# Nanobody mutations against an Enterococcus minor capsid protein

The target is a minor capsid protein from Enterococcus, or possibly one domain of it: MDLIDRIKDSVNTLSLPVKLTKGVLIAGKESLVIYPLAGSKVSQSYMDGAKDANINLEIAMSSKDGSLLENTLWQVQDYLDMLDDVPSSDGSYQFNHIEVTSKPYIAKLDETGWLVFMLTFQVNVTTKEEKAKWLKN

The starting binder is a nanobody, numbered sequentially along its chain: EVQLVESGGGVVQPGGSLRLSCAASGSISGFRIGAWYRQAPGKQRELVALIYGVGSTESADSVKGRFTISRVNAKDTVYLQMNSLRPEDTALYYCYMFASSGGTLDDYWGQGTLVTVSS

Computed backbone of the complex, before any changes:
């Protein structure tokens, strides 16, 4: 399921000061990342084997600049709130809707002054059986 | 406080296999990412493989098809299965977790386990 890649590419159409990538935050560098959270769940199953699922996603950003963190994640949150469609490129899912579930918040401050801000959101999709393996955790 | 403990490192011949284990000493309540990093002498530390909380995985190109990261949810343990080992895989391997414990989100690092691939 290519959902995360499609959201990443969509968000990267914004003029953000840091490019959104999949994976882990990079220690000692300004970085902006997206990854799936545990607890994504099938919300409904259909007789043809299709499933509706709520997929929990998180965007995290690290920097020493708190204003940059707030402004960037506010921009992303506003964009996600307005996003009507994020179509799959390979047909592995049908996009239904997206909802920001946690406003940007400070998740970590280390002793060297690096901050981590986070934004959590949920995407509802329809997918077929083999594409739903990701949801079973 | 959570501490990560690596095990399974050692000396192995080229073409051999090792399985690294990383156990958390406390309960992980909000697992986001587990990963293995490695650092060879005189080199920068590099990401080898990662596993998301949902169970999906990614690997560095240099180890794709040879190394597999996995996780056991009930035991808060992350594994790295290393097959077809090569001399260039010789490094100190570090476990990493980005997770919550007791409602507090943090980065957790192990102290490392040494892997030596030599004939």

None of these binders has been made or tested, and every structure and outcome is a computed prediction.

## 1. S56F

The starting binder, our first reference, has no reliable pose, so we cannot say what its CDR2 residue S56 touches. How does S56F alter the interaction?

The predicted interaction is diminished. The mutant cannot be placed reliably either, so contacts offer no explanation.

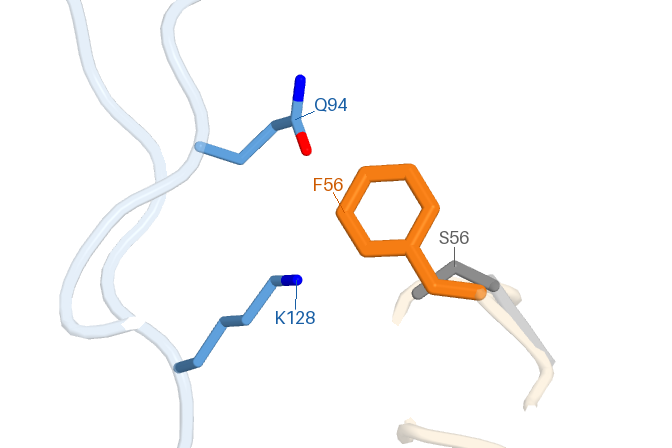
S56F near target Q94 and K128, with the old binder laid onto the new pose (old side chain gray, new orange, target residues blue). Throughout, dashed lines are the polar contacts of just the one model drawn; some don't hold up in repeat predictions, and the text doesn't count them.

## 2. V54T

Binder V54, also in CDR2, likewise has no known contacts. Would V54T tighten or loosen the grip?

Tighten it, by prediction, and this mutant becomes the reference. A credible pose appears, with T54 against target P36. Threonine keeps valine's branched shape but adds a hydroxyl, which may suit a partly exposed site.

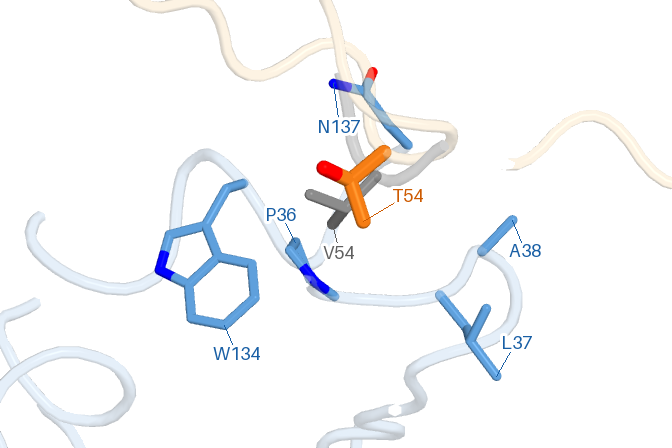
V54T with target P36, L37, A38, W134 and N137.

## 3. R32H and G53I

Binder R32, in CDR1, rests on target Y35 and forms a salt bridge with target E58. Binder G53, in CDR2, grazes target P36 and A38. Is R32H with G53I affinity-enhancing, affinity-reducing or neutral?

Strongly affinity-reducing, in the prediction, and the pose becomes uncertain. Histidine is shorter and mostly uncharged, while isoleucine may crowd the loop. Either could be responsible.

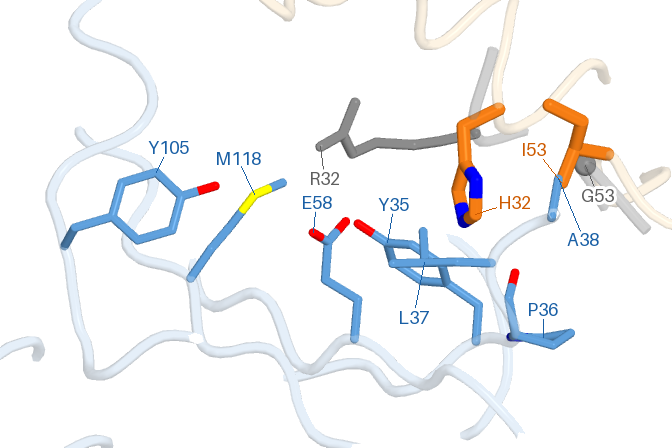
R32H and G53I laid onto the earlier pose, with target Y35, P36, L37, A38 and E58.

## 4. G55Q

Binder G55, in CDR2, only brushes target N137. Can we order G55Q without worrying about losing binding?

No, predicted binding drops sharply, and no dependable pose remains. So faint a contact explains little; perhaps the loop needs glycine's backbone freedom.

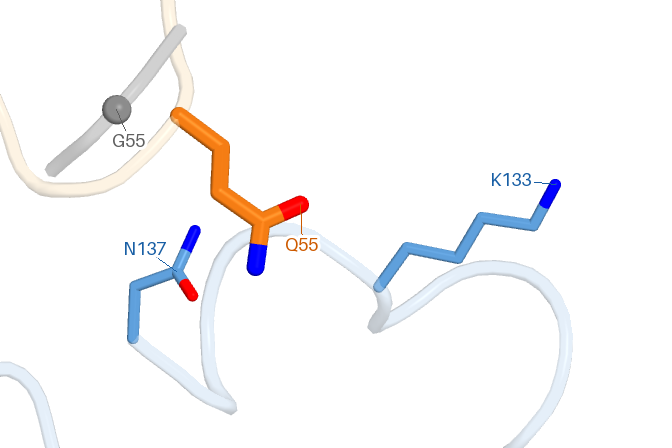
G55Q laid onto the earlier pose, with target K133 and N137.

## 5. R32K

Binder R32 lies against target Y35 and pairs with target E58. What does R32K do to the interaction?

It diminishes it, in the model. Lysine keeps both contacts and adds target L37, but binder F98 loses target L25. Charge alone seems insufficient; arginine's longer reach and flat tip may seat the binder better.

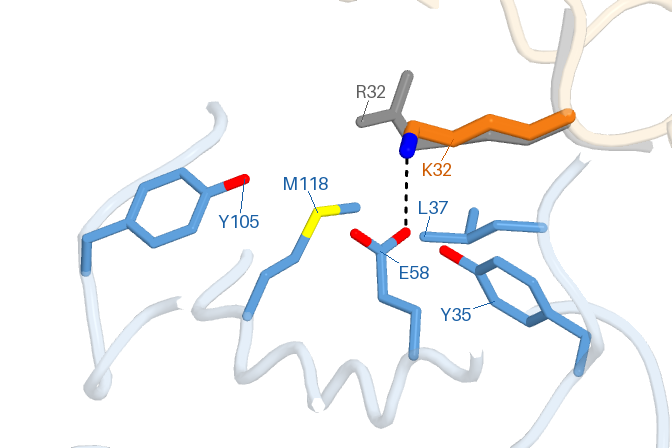
R32K with target Y35, L37, E58, Y105 and M118.

## 6. I33M and D106S

Binder I33, in CDR1, presses on target V24 and Y35, while binder D106, in CDR3, makes a salt bridge with target K108. Would I33M with D106S tighten or loosen the grip?

The predicted grip is much looser, with no trustworthy pose. Serine gives up the charge and methionine may fit poorly, but we cannot separate the effects.

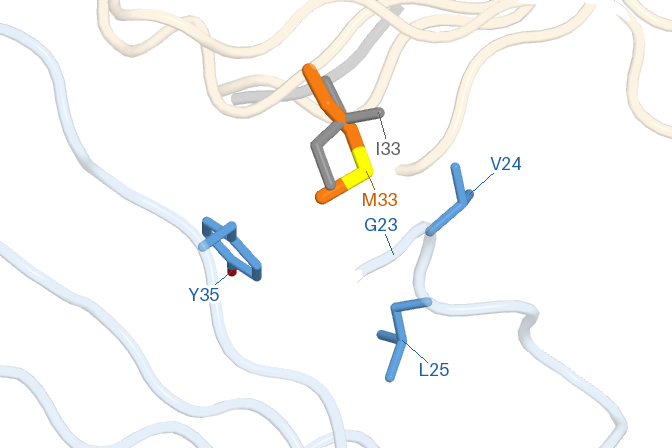
I33M with target G23, V24, L25 and Y35.

## 7. E58Q and F98L

The binder's own E58, in CDR2, lightly touches target K22, and its F98, in CDR3, sits on target L25 and M118. How would you classify E58Q with F98L?

As strongly affinity-reducing, by computation, with the placement now doubtful. Losing a negative charge near lysine could hurt, as could losing a ring over hydrophobic residues.

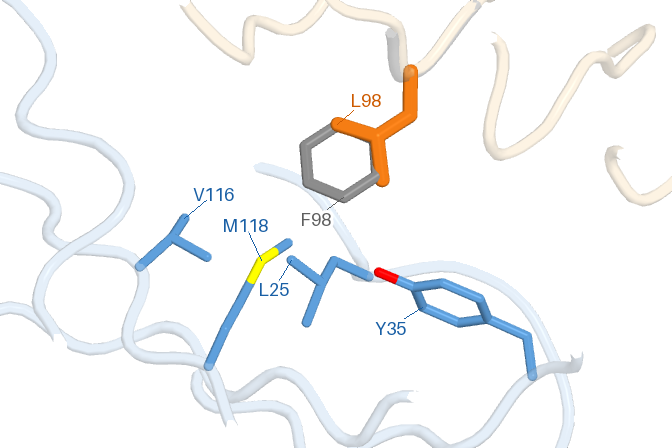
F98L laid onto the earlier pose, with target L25, Y35, V116 and M118.

## 8. I33L and Y52L

Binder I33 contacts target V24 and Y35, and binder Y52, in CDR2, covers target G23, Y35 and P36. Is I33L with Y52L safe to order?

No, binding is expected to fall steeply, and the model cannot settle on a pose. Leucine may not replace tyrosine's broad face, or its branching may not suit position 33.

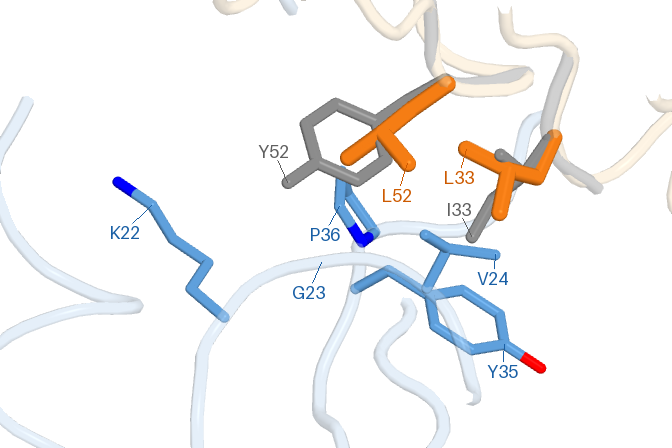
Y52L and I33L laid onto the earlier pose, with target K22, G23, V24, Y35 and P36.

## 9. L105F

Binder L105, in CDR3, leans on target M118. How does L105F change the interaction?

The modelled interaction is diminished, and the pose is unreliable. Aromatic rings often pack well against methionine, so that contact does not explain the loss.

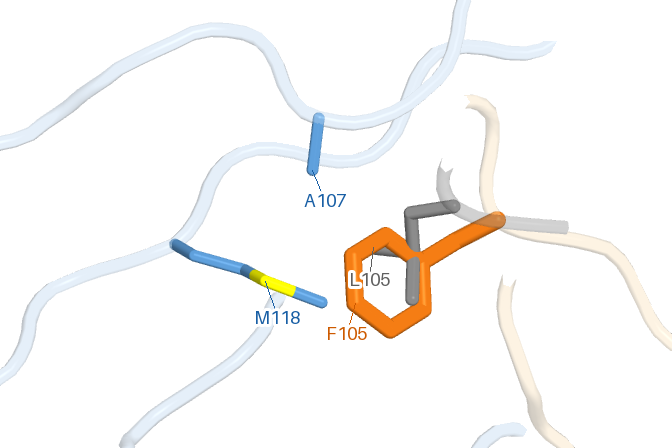
L105F with target A107 and M118.

## 10. L105F and D107G

Binder L105 rests on target M118, and its CDR3 neighbor D107 forms a salt bridge with target K108. Does L105F with D107G tighten or loosen the hold?

It is predicted to tighten it, and both mutations enter the reference. F105 packs against target A107 and M118, and its backbone hydrogen-bonds to that of A107. G107 gives up the salt bridge and just grazes target A27. Binder R32, Y37 and L50 gain target L37, I26 and V24 respectively, while binder Y52 loses target G23.

Since L105F alone fared worse, D107G makes the difference in this background, perhaps by letting CDR3 settle against the target strand. We have not seen D107G by itself.

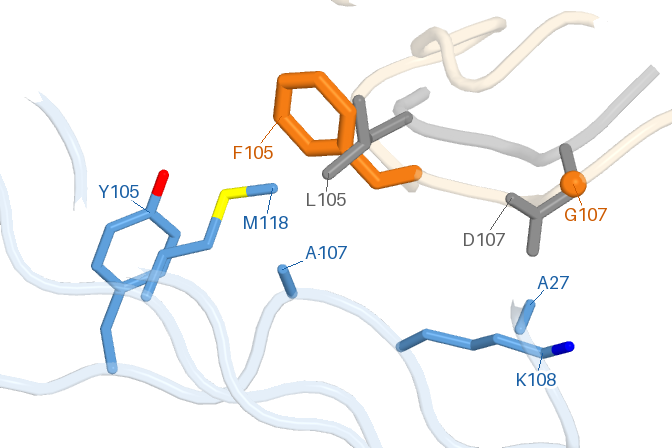
L105F and D107G with target A27, Y105, A107, K108 and M118.

## 11. G53D and F105I

Binder G53 skims target A38, while binder F105 contacts target M118 and A107, including the backbone hydrogen bond. Is G53D with F105I enhancing, reducing or neutral?

It greatly reduces predicted affinity, leaving no convincing pose. Aspartate may strain CDR2, or isoleucine may cover less than the ring does.

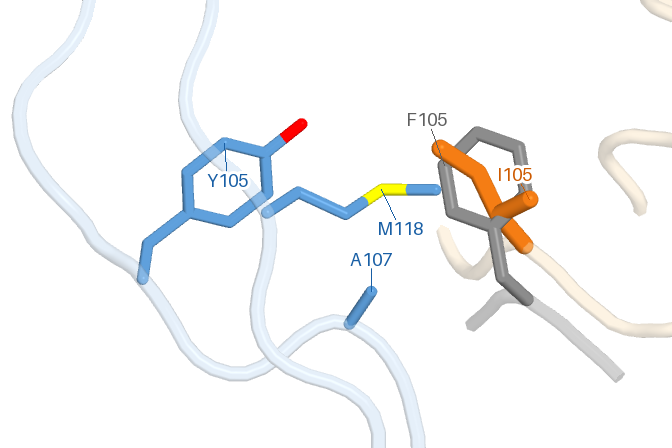
F105I with target Y105, A107 and M118.

## 12. T54R

Binder T54 now nestles against target P36 and L37. Can we order T54R and expect binding to hold?

No, computed binding falls a long way, and the pose is in doubt. A long, charged side chain probably suits this nonpolar patch less than compact threonine.

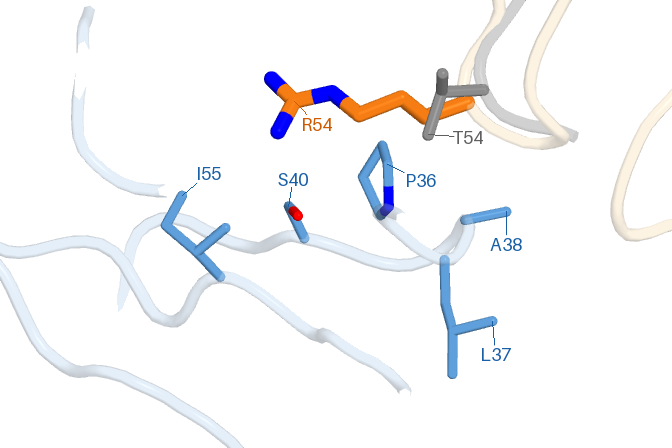
T54R with target P36, L37, A38, S40 and I55.

## 13. G53R

Binder G53 has only a glancing contact with target A38. How does G53R affect the interaction?

The predicted interaction is greatly diminished, with no secure placement. Here the loss belongs to position 53 alone, which may lack room or need glycine's flexibility.

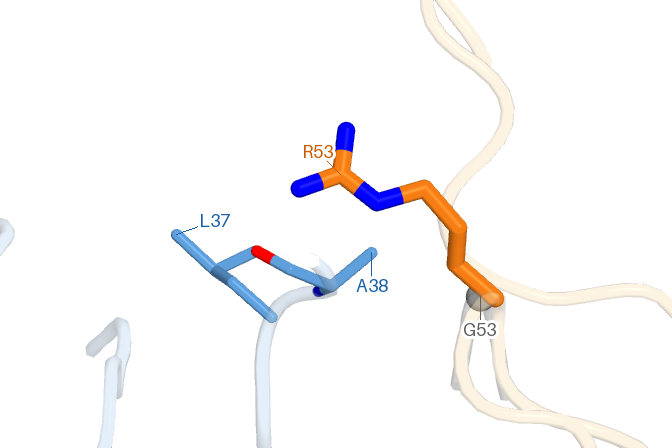
G53R laid onto the earlier pose, with target L37 and A38.

## 14. G53Y

Binder G53 still just reaches target A38. Would G53Y make the grip tighter or looser?

Far looser, the model says, and it finds no reliable pose. Hydrophobic, acidic, basic and aromatic replacements have all fared badly, the first two alongside other mutations. That points to space or backbone shape more than charge.

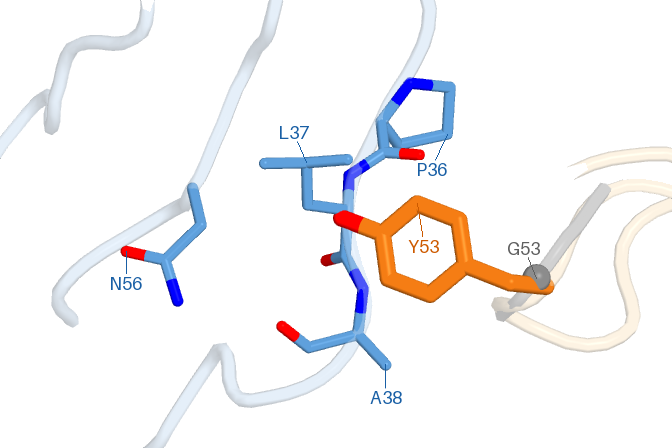
G53Y laid onto the earlier pose, with target P36, L37, A38 and N56.

## 15. R32K

In the current reference, binder R32 packs against target Y35, L37 and E58 and keeps its salt bridge. How would you classify R32K in this setting?

Strongly affinity-reducing, by prediction. The loss is larger than before, and this time the pose is uncertain too. The interface may now depend more on arginine's shape.

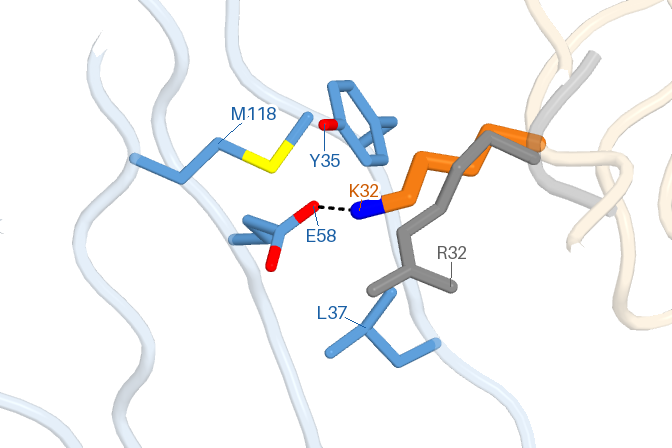
R32K with target Y35, L37, E58 and M118.

## 16. I33V

Binder I33 lies on target V24 and Y35. Can we order I33V without fear of losing binding?

Yes, predicted binding improves greatly, and the mutant becomes the reference. V33 keeps target V24 and lets go of Y35, while binder Y52 regains target G23. Removing one carbon may relieve crowding, which would also fit the poor results of the mutants containing methionine or leucine here.

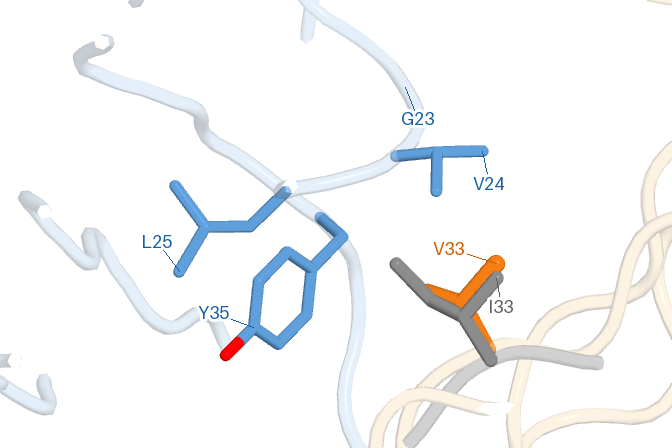
I33V with target G23, V24, L25 and Y35.

## 17. R32L and L50M

Binder R32 holds target Y35, L37 and E58, and binder L50, in CDR2, sits against target G23 and V24. What does R32L with L50M do to the interaction?

It is much diminished in the prediction, with no dependable pose. Leucine cannot make the salt bridge, a plausible cause, though L50M may contribute.

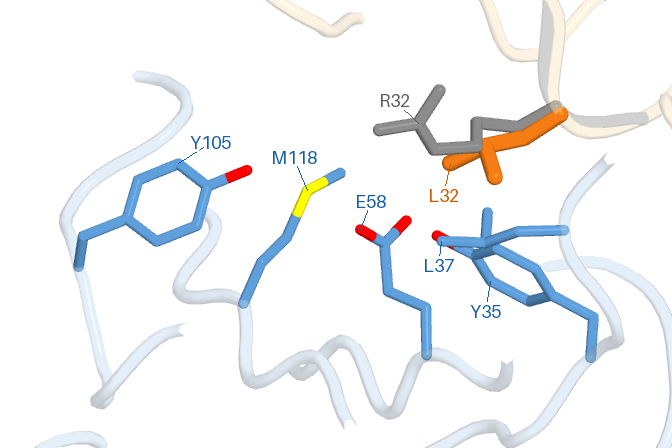
R32L laid onto the earlier pose, with target Y35, L37, E58, Y105 and M118.

## What this target wants from a binder

The best design, from trial 16, carries I33V, V54T, L105F and D107G. It has a confidently modelled interface and is predicted to bind far better than the start.

Its sequence is: EVQLVESGGGVVQPGGSLRLSCAASGSISGFRVGAWYRQAPGKQRELVALIYGTGSTESADSVKGRFTISRVNAKDTVYLQMNSLRPEDTALYYCYMFASSGGTFDGYWGQGTLVTVSS

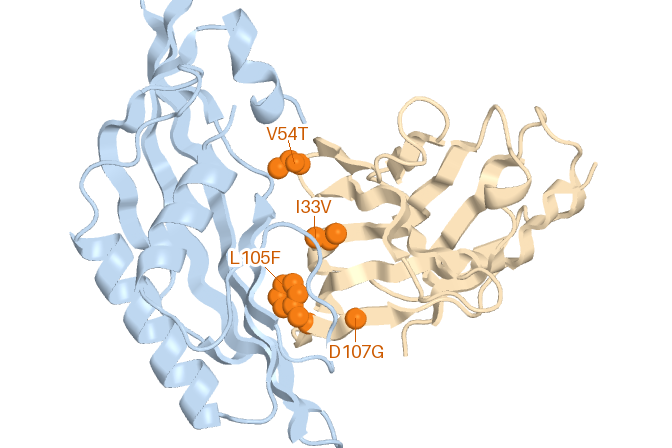
The final complex, with the target pale blue, the binder pale orange and side chains that differ from the start as orange spheres.

The predictions favor close hydrophobic packing on the target loop from G23 to A27. Binder V33 and L50 cover V24, framework Y37 and W109 meet I26, and F98 bridges L25 and M118. Binder Y96 lies across V24 to I26 and hydrogen-bonds to the backbone of L25 and A27, though it, Y37 and W109 were never varied. Compact valine is preferred at binder position 33.

Around target Y35 to L37, the predictions favor arginine at binder position 32, also paired with target E58, and threonine at 54, with Y52 providing a broad aromatic face. In CDR3 they favor F105 against target A107 and M118 when accompanied by G107. Binder D106 and E58 supply negative charges for target K108 and K22, although neither was changed alone.

The predictions argue against replacing binder R32, even with lysine, against replacing the glycines at 53 and 55, and against arginine at 54. Nor do they reward every contact: the design improves while giving up a salt bridge at binder position 107 and some packing at 33, which suggests that overall fit matters more.